The binder, an antibody Fv, covers a patch of helices and connecting loops on an HTH cro/C1-type domain-containing protein from Pseudomonadota. This surface mixes arginines and acidic side chains with a tyrosine.

Target: MAKPSTRTYSRYSRDAARLLGLMIRTARIERKLTVEELAERAGVSRGLVYRAEEGDMGCAIGAVFELANIVGVPLFTPDQALMTLHTANAEKTLSLMPRSVYHSKKVINDDF

Starting design: VH: EVQLQESGPSLVKPSQTLSLTCSVTGDVDTIDEISWIRKFPGNKLEYMGYINTKSKAYYHPSLKSRISITRDTSKNQYYLQLNSVTTEDTATYYCASNNTGVWGAGTTVTVSS VL: DIVLTQSPATLSVTPGDSVSLSCRASQSVDDELHWYQQKSHESPRLLIKYANQLVSGIPSRFSGSGSGTDFTLSINSVETEDFGMYFCQQLIGSIYTFGGGTKLEIK

Co-folded model of the target and the binder:
Amino acid sequence: MAKPSTRTYSRYSRDAARLLGLMIRTARIERKLTVEELAERAGVSRGLVYRAEEGDMGCAIGAVFELANIVGVPLFTPDQALMTLHTANAEKTLSLMPRSVYHSKKVINDDF
Amino acid sequence: EVQLQESGPSLVKPSQTLSLTCSVTGDVDTIDEISWIRKFPGNKLEYMGYINTKSKAYYHPSLKSRISITRDTSKNQYYLQLNSVTTEDTATYYCASNNTGVWGAGTTVTVSS
Amino acid sequence: DIVLTQSPATLSVTPGDSVSLSCRASQSVDDELHWYQQKSHESPRLLIKYANQLVSGIPSRFSGSGSGTDFTLSINSVETEDFGMYFCQQLIGSIYTFGGGTKLEIK
């Protein structure tokens, strides 16, 4: 499926992608990696690295996360152990919730 | 912002080496890759190759035996050499920055005896 | 090597007509395809990036579509300033090859 050509995003979302892209570019340059070397390590095209560093909202999230990880930009947490713990906690939270979202019974003034 | 300008001879004789320079000004630190592209008289475009910030170059297979792309980091200049030219190498030559999408104005080279 | 085949080679139209230009890749290039316009004696001008993203400053009558191997550049209501050459370029390979071009000319 082709990505939308003119999808609108909130300013906060655009700024988040832009910031992450700037962080990836900064870290790549500090590690003295070329765009081609980073692309090879991540298994992506050089064009995707350019897009991610520019904050292009159309990049696949997994590719952007892999680029960040390779150059040492932390995501959500700086620690793998905390990432694992937070993931397990989130799974536990979901296990205690309804399995899907469904319409509530009509709640207005059924009795009482 | 970055600007690119090609320079070199406008006329080269067959069997000689064509040598062109791309000069980069402005925000030169934004450059990751510089490409060379040429346009033939019939309005066909050919991507010739590029060079990265570690001075490693990659070339179109059809040109690989006679092309060289190099750079001088101290001068912010990039060079194209094309050996053993023929009249079929007559074209307008452009340099371009891959990551910024900026192209030079181009320089026309005629290969003629 | 990734070969891009553009069709038609020449398209003769009258201002006001709507047209579609085709670019077909020899293998998937995902959405990594750009469209350029080049008028005589000018540098190529980027119109559409990544298959369908209109570049800032380019008129909205231009649009791009497609993914994988089949791509289309559409011009809704051609204006006299739109005549010239149109090229597609793939950016997934190490060498960013161009298509052979389509000449848009006045009928």
């Amino acid at each position: 499926m082709a990505k939308p050509s003119t999808r609108t995003y909130s300013r906060y979302s655009r700024d988040a992608a832009r910031l992450l892209g700037l962080m990836i570019r900064t870290a790549r340059i500090e590690r003295k990696l070329t765009v081609e070397e980073l692309a090879e390590r991540a298994g992506v095209s050089r064009g995707l690295v350019y897009r991610a560093e520019e904050g292009d909202m159309g990049c696949a999230i997994g590719a952007v996360f892999e680029l960040a990880n390779i150059v040492g930009v932390p995501l959500f947490t700086p620690d793998q152990a905390l990432m694992t713990l937070h993931t397990a906690n989130a799974e536990k939270t979901l296990s205690l919730m309804p399995r899907s979202v469904y319409h509530s019974k009509k709640v207005i003034n059924d009795d009482f | 912002e970055v600007q690119l300008q090609e320079s070199g001879p406008s006329l080269v004789k067959p069997s000689q080496t064509l040598s062109l320079t791309c000069s980069v000004t402005g925000d030169v630190d934004t450059i990751d890759e510089i490409s060379w592209i040429r346009k033939f008289p019939g309005n066909k475009l050919e991507y010739m190759g590029y060079i990265n910030t570690k001075s490693k170059a990659y070339y179109h297979p059809s040109l690989k035996s006679r092309i060289s792309i190099t750079r001088d980091t101290s001068k912010n200049q990039y060079y194209l050499q094309l050996n053993s030219v023929t009249t079929e190498d007559t074209a307008t030559y452009y340099c371009a920055s891959n990551n910024t999408g900026v192209w030079g104005a181009g320089t026309t080279v005629t290969v003629s005896s | 090597d990734i070969v891009l085949t553009q069709s038609p080679a020449t398209l003769s139209v009258t201002p006001g007509d709507s047209v579609s230009l085709s670019c077909r890749a020899s293998q998937s290039v995902d959405d990594e395809l750009h469209w350029y316009q080049q008028k005589s004696h000018e540098s190529p001008r980027l119109l559409i990036k990544y298959a369908n993203q209109l570049v800032s400053g380019i008129p909205s009558r231009f649009s791009g579509s497609g993914s994988g191997t089949d791509f289309t550049l559409s011009i809704n209501s051609v204006e006299t300033e739109d005549f010239g050459m149109y090229f597609c370029q793939q950016l997934i390979g190490s060498i960013y090859t161009f298509g052979g071009g389509t000449k848009l000319e006045i009928k």

All structures and binding outcomes here are computed predictions, with no measurements behind them. Residues are numbered sequentially along each chain, not by an antibody scheme.

## Mutant 1

Q: Heavy-chain Asp32, in CDR-H1, forms salt bridges with target Arg25 and Arg28 and rests against Val35 and Tyr50. Does Asp32Pro favour binding or disfavour it?

A: It strongly disfavours predicted binding and is dropped. No reliable complex emerges. Proline removes the charge and may also distort the loop.

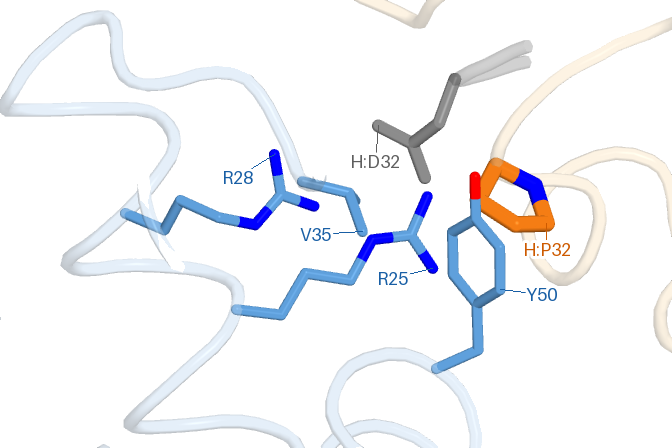
Heavy-chain Asp32Pro, with the old side chain gray, the new one orange, and target Arg25, Arg28, Val35 and Tyr50 blue. Here and below, any dashes link polar atoms that lie close in one sampled model; some don't hold up in repeat predictions, and the text doesn't count them.

## Mutant 2

Q: In CDR-H2, heavy-chain Asn52 touches target Thr34, and heavy-chain Tyr58 hydrogen-bonds to target Glu36. Do Asn52Tyr and Tyr58Asn make this a weaker binder?

A: Yes, far weaker in the prediction, with no dependable placement. Crowding at 52 or lost reach at 58 could be responsible.

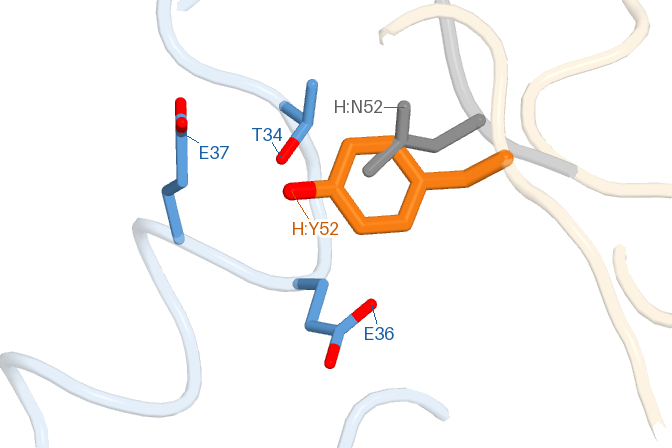
Heavy-chain Asn52Tyr beside target Thr34, Glu36 and Glu37.

## Mutant 3

Q: Light-chain Tyr96, in CDR-L3, lies against target Arg46 and hydrogen-bonds to it. Is the Tyr96Trp mutant worse at binding than the best design so far?

A: No, it is predicted to be better, and is kept. Tryptophan loses the hydrogen bond but contacts both target Arg46 and Tyr50, so its broader ring probably fills the space better. Elsewhere, heavy-chain Thr30 gains a backbone hydrogen bond to target Arg25, and light-chain Lys49 pairs with target Glu54.

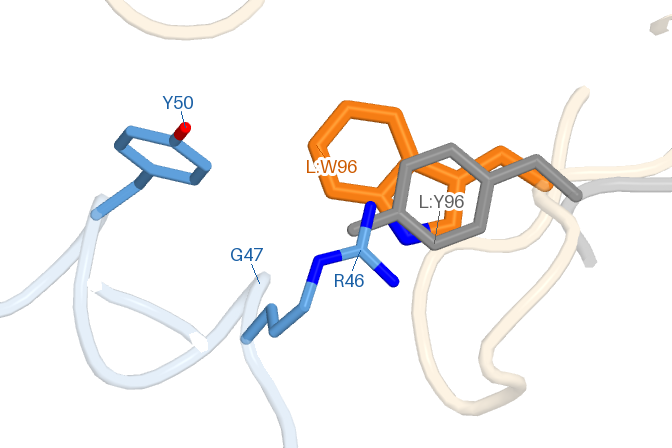
Light-chain Tyr96Trp with target Arg46, Gly47 and Tyr50.

## Mutant 4

Q: Heavy-chain Thr30 bonds through its backbone to target Arg25, while heavy-chain Asp32 bridges target Arg25 and Arg28. Is there any binding benefit from Thr30Ala with Asp32Glu?

A: No predicted benefit and no harm, so neither is kept. Alanine only grazes target Arg25, but glutamate preserves both salt bridges, suggesting that charge matters more than length here.

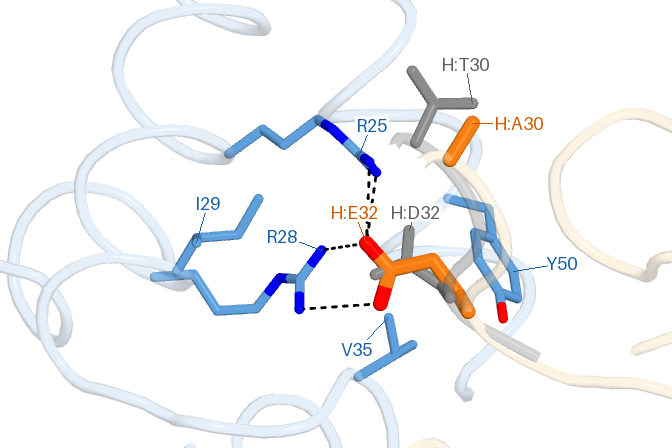
Heavy-chain Thr30Ala and Asp32Glu near target Arg25, Arg28 and Tyr50.

## Mutant 5

Q: Heavy-chain Asp32 pairs with two target arginines. Light-chain Tyr50, in CDR-L2, contacts target Gly47, Arg51 and Asp56. After heavy-chain Asp32Leu and light-chain Tyr50Phe, how well does the antibody bind?

A: Much less well, the prediction suggests, and its position is uncertain. Losing the salt bridges is a likely cause, though the missing tyrosine hydroxyl may contribute.

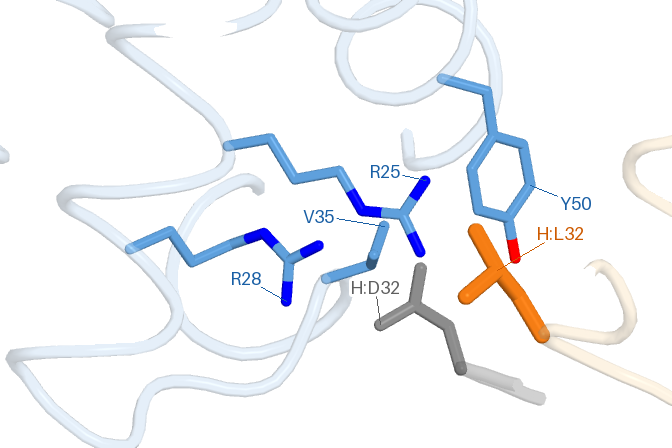
Heavy-chain Asp32Leu with target Arg25, Arg28, Val35 and Tyr50.

## Mutant 6

Q: Heavy-chain Thr30 bonds to target Arg25. Heavy-chain Tyr50, in CDR-H2, lies against target Arg46 and hydrogen-bonds to it. Would a mutant with Thr30Lys and Tyr50His outcompete the best design so far?

A: No, it is expected to lose badly, and yields no trustworthy complex. Lysine may be repelled by the nearby arginines, and histidine may lack tyrosine's reach.

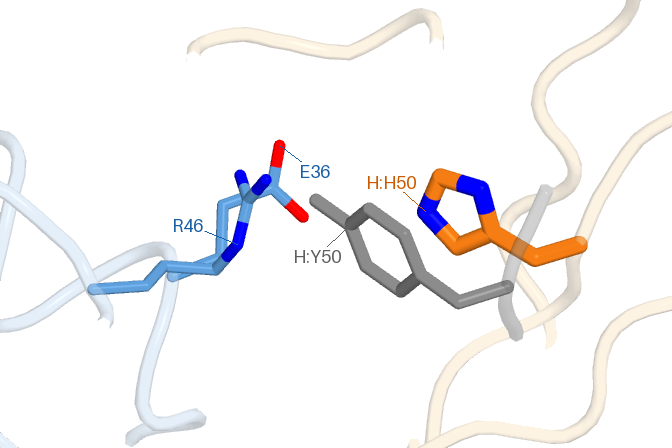
Heavy-chain Tyr50His beside target Glu36 and Arg46.

## Mutant 7

Q: Heavy-chain Asn99, in CDR-H3, touches target Tyr50. Light-chain Tyr50 bonds to the target's Gly47 backbone and rests on its Arg51 and Asp56. Do heavy-chain Asn99Leu and light-chain Tyr50Glu favour binding or disfavour it?

A: They disfavour it in the model. Leucine still touches target Tyr50. Glutamate pairs with target Arg51 but approaches Asp56, so repulsion and the lost ring may outweigh the new salt bridge.

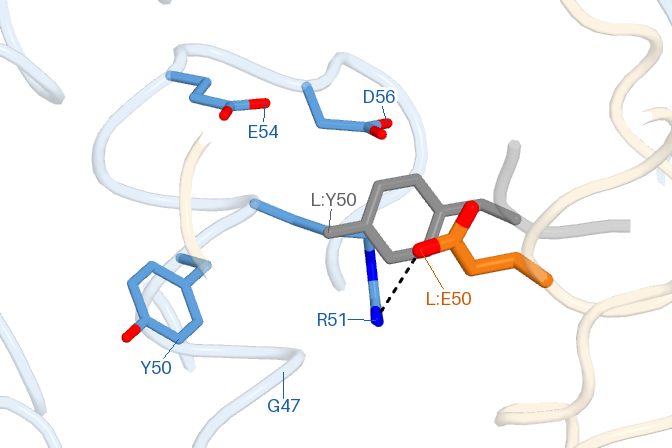
Light-chain Tyr50Glu with target Gly47, Arg51 and Asp56.

## Mutant 8

Q: Heavy-chain Tyr50 and the backbone of light-chain Ser94, in CDR-L3, both hydrogen-bond to target Arg46. Do Tyr50Arg and Ser94Tyr weaken binding?

A: Yes, predicted binding is far weaker, with no convincing pose. An arginine beside target Arg46 plausibly repels it, and the added tyrosine may crowd the site.

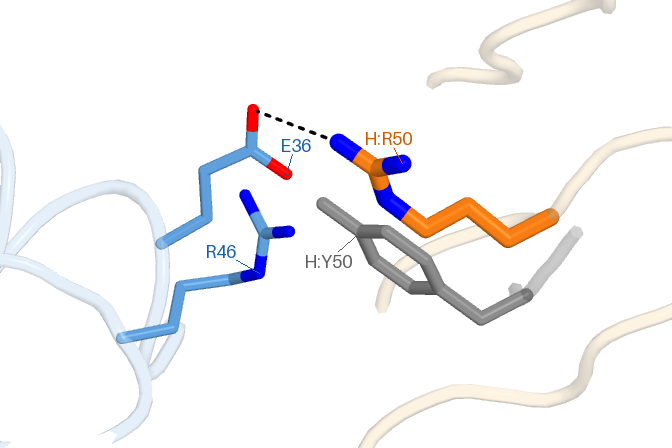
Heavy-chain Tyr50Arg near target Glu36 and Arg46.

## Mutant 9

Q: Heavy-chain Tyr50 and Asn52 contact target Arg46 and Thr34, respectively. Is the mutant with Tyr50Trp and Asn52Lys worse at binding than the best design so far?

A: Yes, it is computed to be far worse. Its contacts cannot be trusted, but both replacements are larger and may not fit.

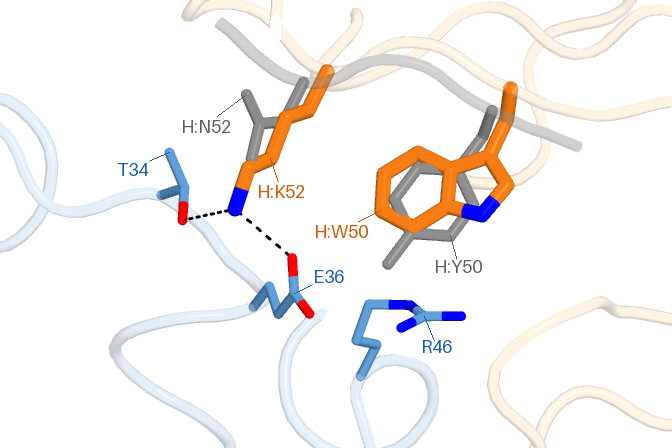
Heavy-chain Tyr50Trp and Asn52Lys with target Thr34, Glu36 and Arg46.

## Mutant 10

Q: Heavy-chain Glu33, in CDR-H1, pairs with target Arg46 and hydrogen-bonds to target Tyr50. Light-chain Leu54, in CDR-L2, grazes target Thr6. Any binding benefit from Glu33Asp with Leu54Phe?

A: None. The pair is a large predicted liability. Aspartate retains both partners, and phenylalanine makes no lasting target contact, so the contacts do not explain the drop.

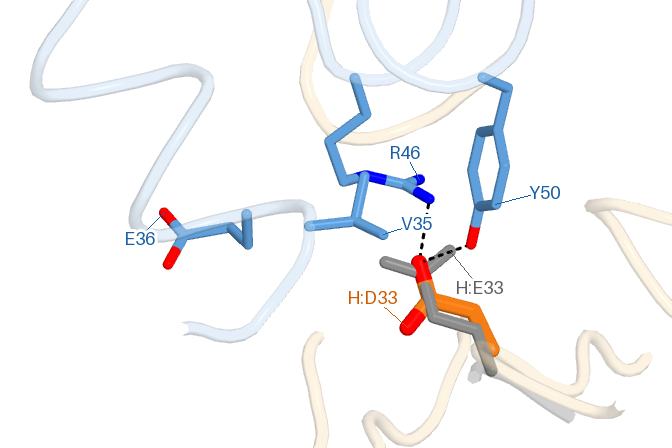
Heavy-chain Glu33Asp beside target Arg46 and Tyr50.

## Mutant 11

Q: Heavy-chain Asn99 touches target Tyr50, and light-chain Tyr50 meets target Gly47, Arg51 and Asp56. After heavy-chain Asn99His and light-chain Tyr50Trp, how well does the antibody bind?

A: Probably better than before, by the prediction, and both edits carry forward. Histidine keeps the contact with target Tyr50 and adds a hydrogen bond to target Arg25. Tryptophan covers the old tyrosine's three partners without its hydrogen bond. Either ring could supply the gain.

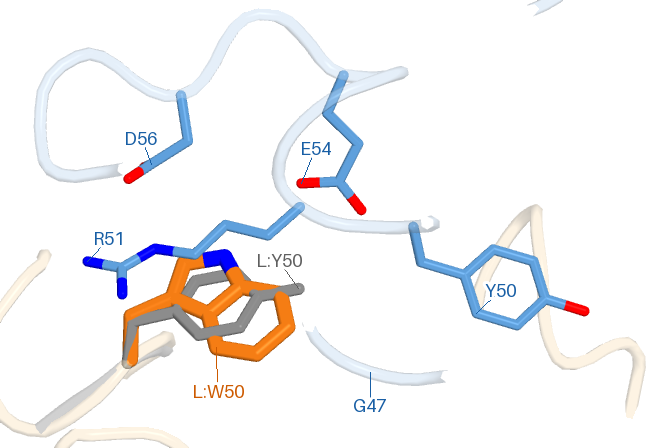
Light-chain Tyr50Trp with target Gly47, Arg51 and Asp56.

## Mutant 12

Q: In CDR-L3, light-chain Leu91 and Ile92 brush target Ser45, and the leucine also brushes target Gly47. Would a mutant with Leu91Ile and Ile92Pro outcompete the best design so far?

A: No, it is predicted to lose. Isoleucine settles against target Gly47 and proline still grazes Ser45, but light-chain Glu32 loses its packing against target Leu48. Proline may reshape the loop unfavourably.

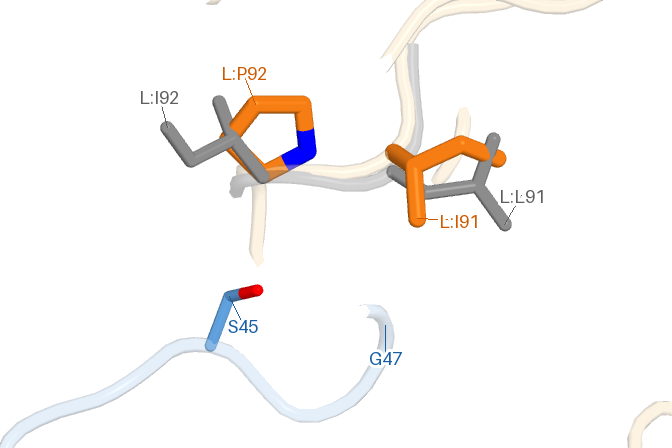
Light-chain Leu91Ile and Ile92Pro near target Ser45 and Gly47.

## Mutant 13

Q: Heavy-chain Glu33 and Tyr50 both make polar contacts with target Arg46, and the glutamate also bonds to target Tyr50. Do heavy-chain Glu33Leu and Tyr50Phe favour binding or disfavour it?

A: They greatly disfavour modelled binding. Leucine hardly reaches the target, while phenylalanine rests against target Glu36 and Arg46. That arginine loses a salt bridge and a hydrogen bond, which nonpolar contact apparently cannot replace.

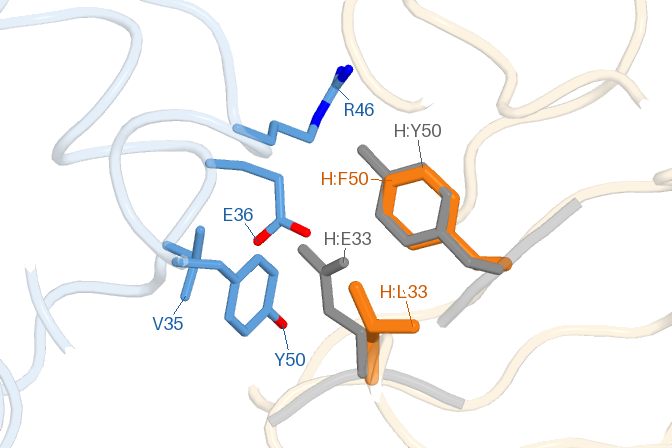
Heavy-chain Glu33Leu and Tyr50Phe with target Glu36, Arg46 and Tyr50.

## Mutant 14

Q: Heavy-chain Asp32 bridges target Arg25 and Arg28, while heavy-chain Thr53, in CDR-H2, skims target Thr34. Do Asp32Tyr and Thr53Tyr make a weaker binder?

A: Yes, a far weaker one is predicted. Heavy-chain Tyr32 hydrogen-bonds to target Arg25, and heavy-chain Tyr53 to the target's Leu33 backbone. These bonds seem poor compensation for the lost salt bridges.

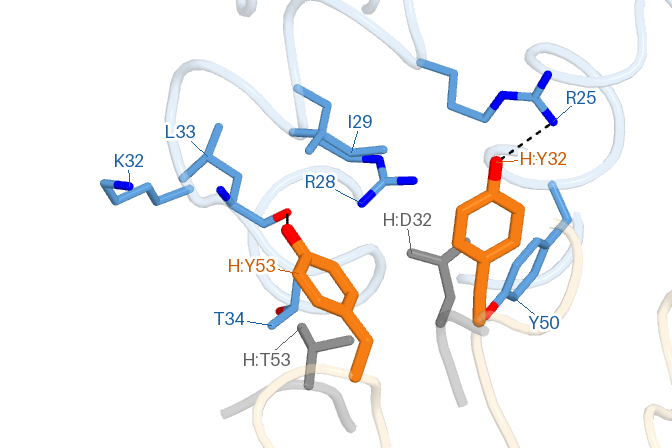
Heavy-chain Asp32Tyr and Thr53Tyr near target Arg25, Arg28, Leu33 and Thr34.

## Mutant 15

Q: Light-chain Ser94 bonds through its backbone to target Arg46, and light-chain Trp96 lies against target Arg46 and Tyr50. Is the mutant with Ser94Gly and Trp96Tyr worse at binding than the best design so far?

A: Yes, it is predicted to be worse. Glycine keeps the backbone bond. Tyrosine regains its hydrogen bond to target Arg46 but loses contact with target Tyr50. This agrees with mutant 3, though glycine's flexibility may also cost something.

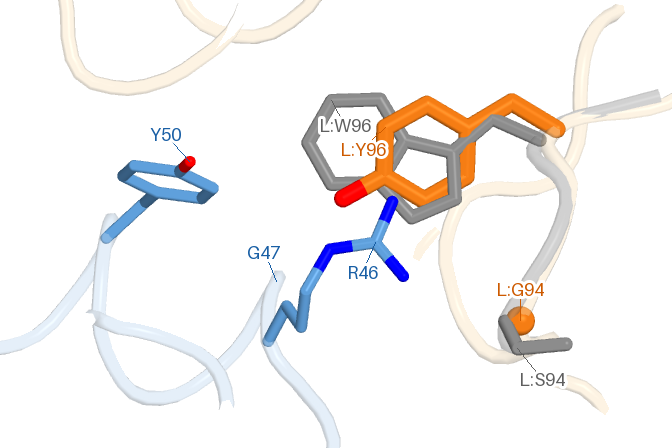
Light-chain Ser94Gly and Trp96Tyr with target Arg46, Gly47 and Tyr50.

## Mutant 16

Q: Heavy-chain Asn52 touches target Thr34, while heavy-chain Gly101, in CDR-H3, has no consistent target contact. Any binding benefit from Asn52Asp with Gly101Ile?

A: Yes, a predicted benefit, and both are kept. Aspartate stays against target Thr34, and isoleucine just reaches target Glu54. Heavy-chain His99 switches its hydrogen bond from target Arg25 to Glu54, light-chain Asp31 pairs with target Arg51, and light-chain Trp50 meets target Tyr50. The benefit may therefore be indirect.

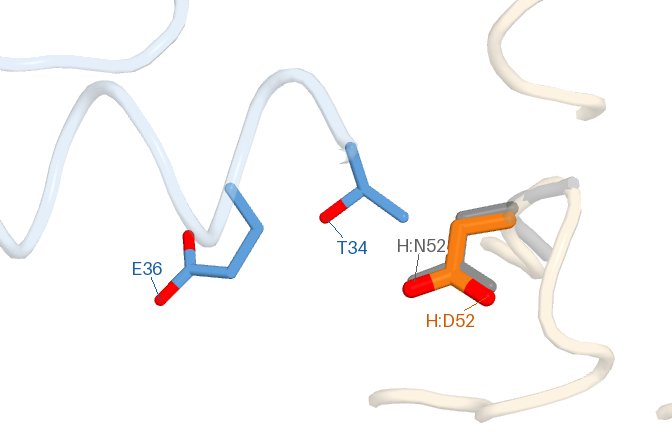
Heavy-chain Asn52Asp beside target Thr34 and Glu36.

## Mutant 17

Q: Heavy-chain Ile101 lightly touches target Glu54. After Ile101Leu, how well does the antibody bind?

A: Less well than before, the model suggests, so isoleucine stays. Leucine has no stable target contact, and the contacts just gained by heavy-chain His99 and light-chain Asp31 and Trp50 disappear. Isoleucine, which branches nearer the backbone, may help position those residues.

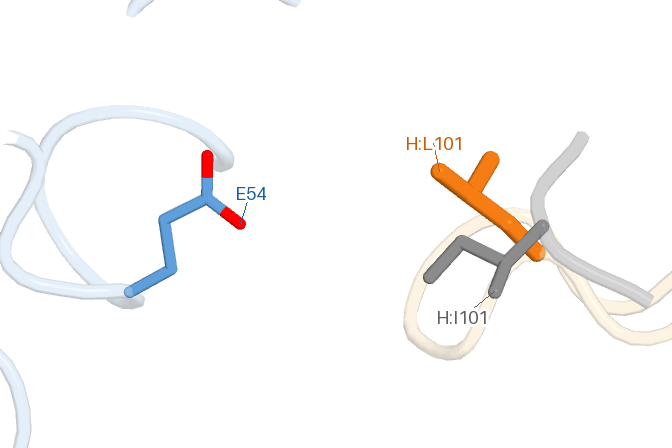
Heavy-chain Ile101Leu near target Glu54.

## What this target wants

The best design overall is mutant 16, predicted to bind far better than the start. It carries heavy-chain Asn52Asp, Asn99His and Gly101Ile, with light-chain Tyr50Trp and Tyr96Trp.

Final design: VH: EVQLQESGPSLVKPSQTLSLTCSVTGDVDTIDEISWIRKFPGNKLEYMGYIDTKSKAYYHPSLKSRISITRDTSKNQYYLQLNSVTTEDTATYYCASNHTIVWGAGTTVTVSS VL: DIVLTQSPATLSVTPGDSVSLSCRASQSVDDELHWYQQKSHESPRLLIKWANQLVSGIPSRFSGSGSGTDFTLSINSVETEDFGMYFCQQLIGSIWTFGGGTKLEIK

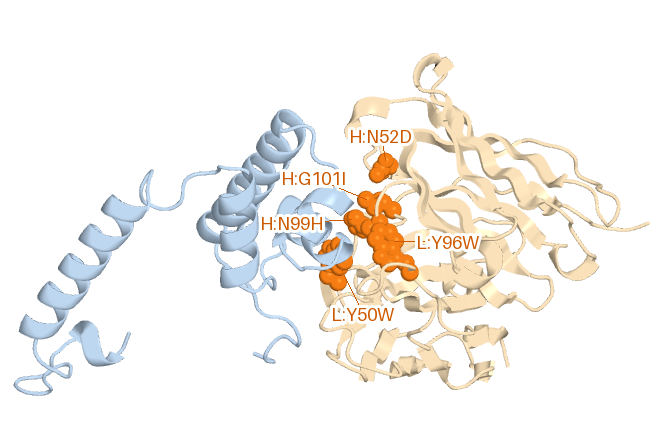
The final complex, with the target pale blue, the binder pale orange and side chains that differ from the start as orange spheres.

The predictions favour acidic and polar partners for the target's arginines. Heavy-chain position 32 suits aspartate, or apparently glutamate, facing target Arg25 and Arg28. Heavy-chain Glu33 and Tyr50 and the light-chain Ser94 backbone surround target Arg46. Every mutant altering either of those two heavy-chain residues fares far worse, although each carries a second edit.

They also favour broad rings around target Tyr50. Tryptophan at light-chain 96 has the clearest support. Light-chain Trp50 with heavy-chain His99 is supported as a pair, as is heavy-chain Asp52 with Ile101, where isoleucine beats leucine.

The predictions argue against removing the acid at heavy-chain 32 and, less directly, against shortening or removing it at 33. Paired edits also caution against positive charge near the target's arginines, bulk at heavy-chain 52, an acid beside target Asp56, and proline at light-chain 92.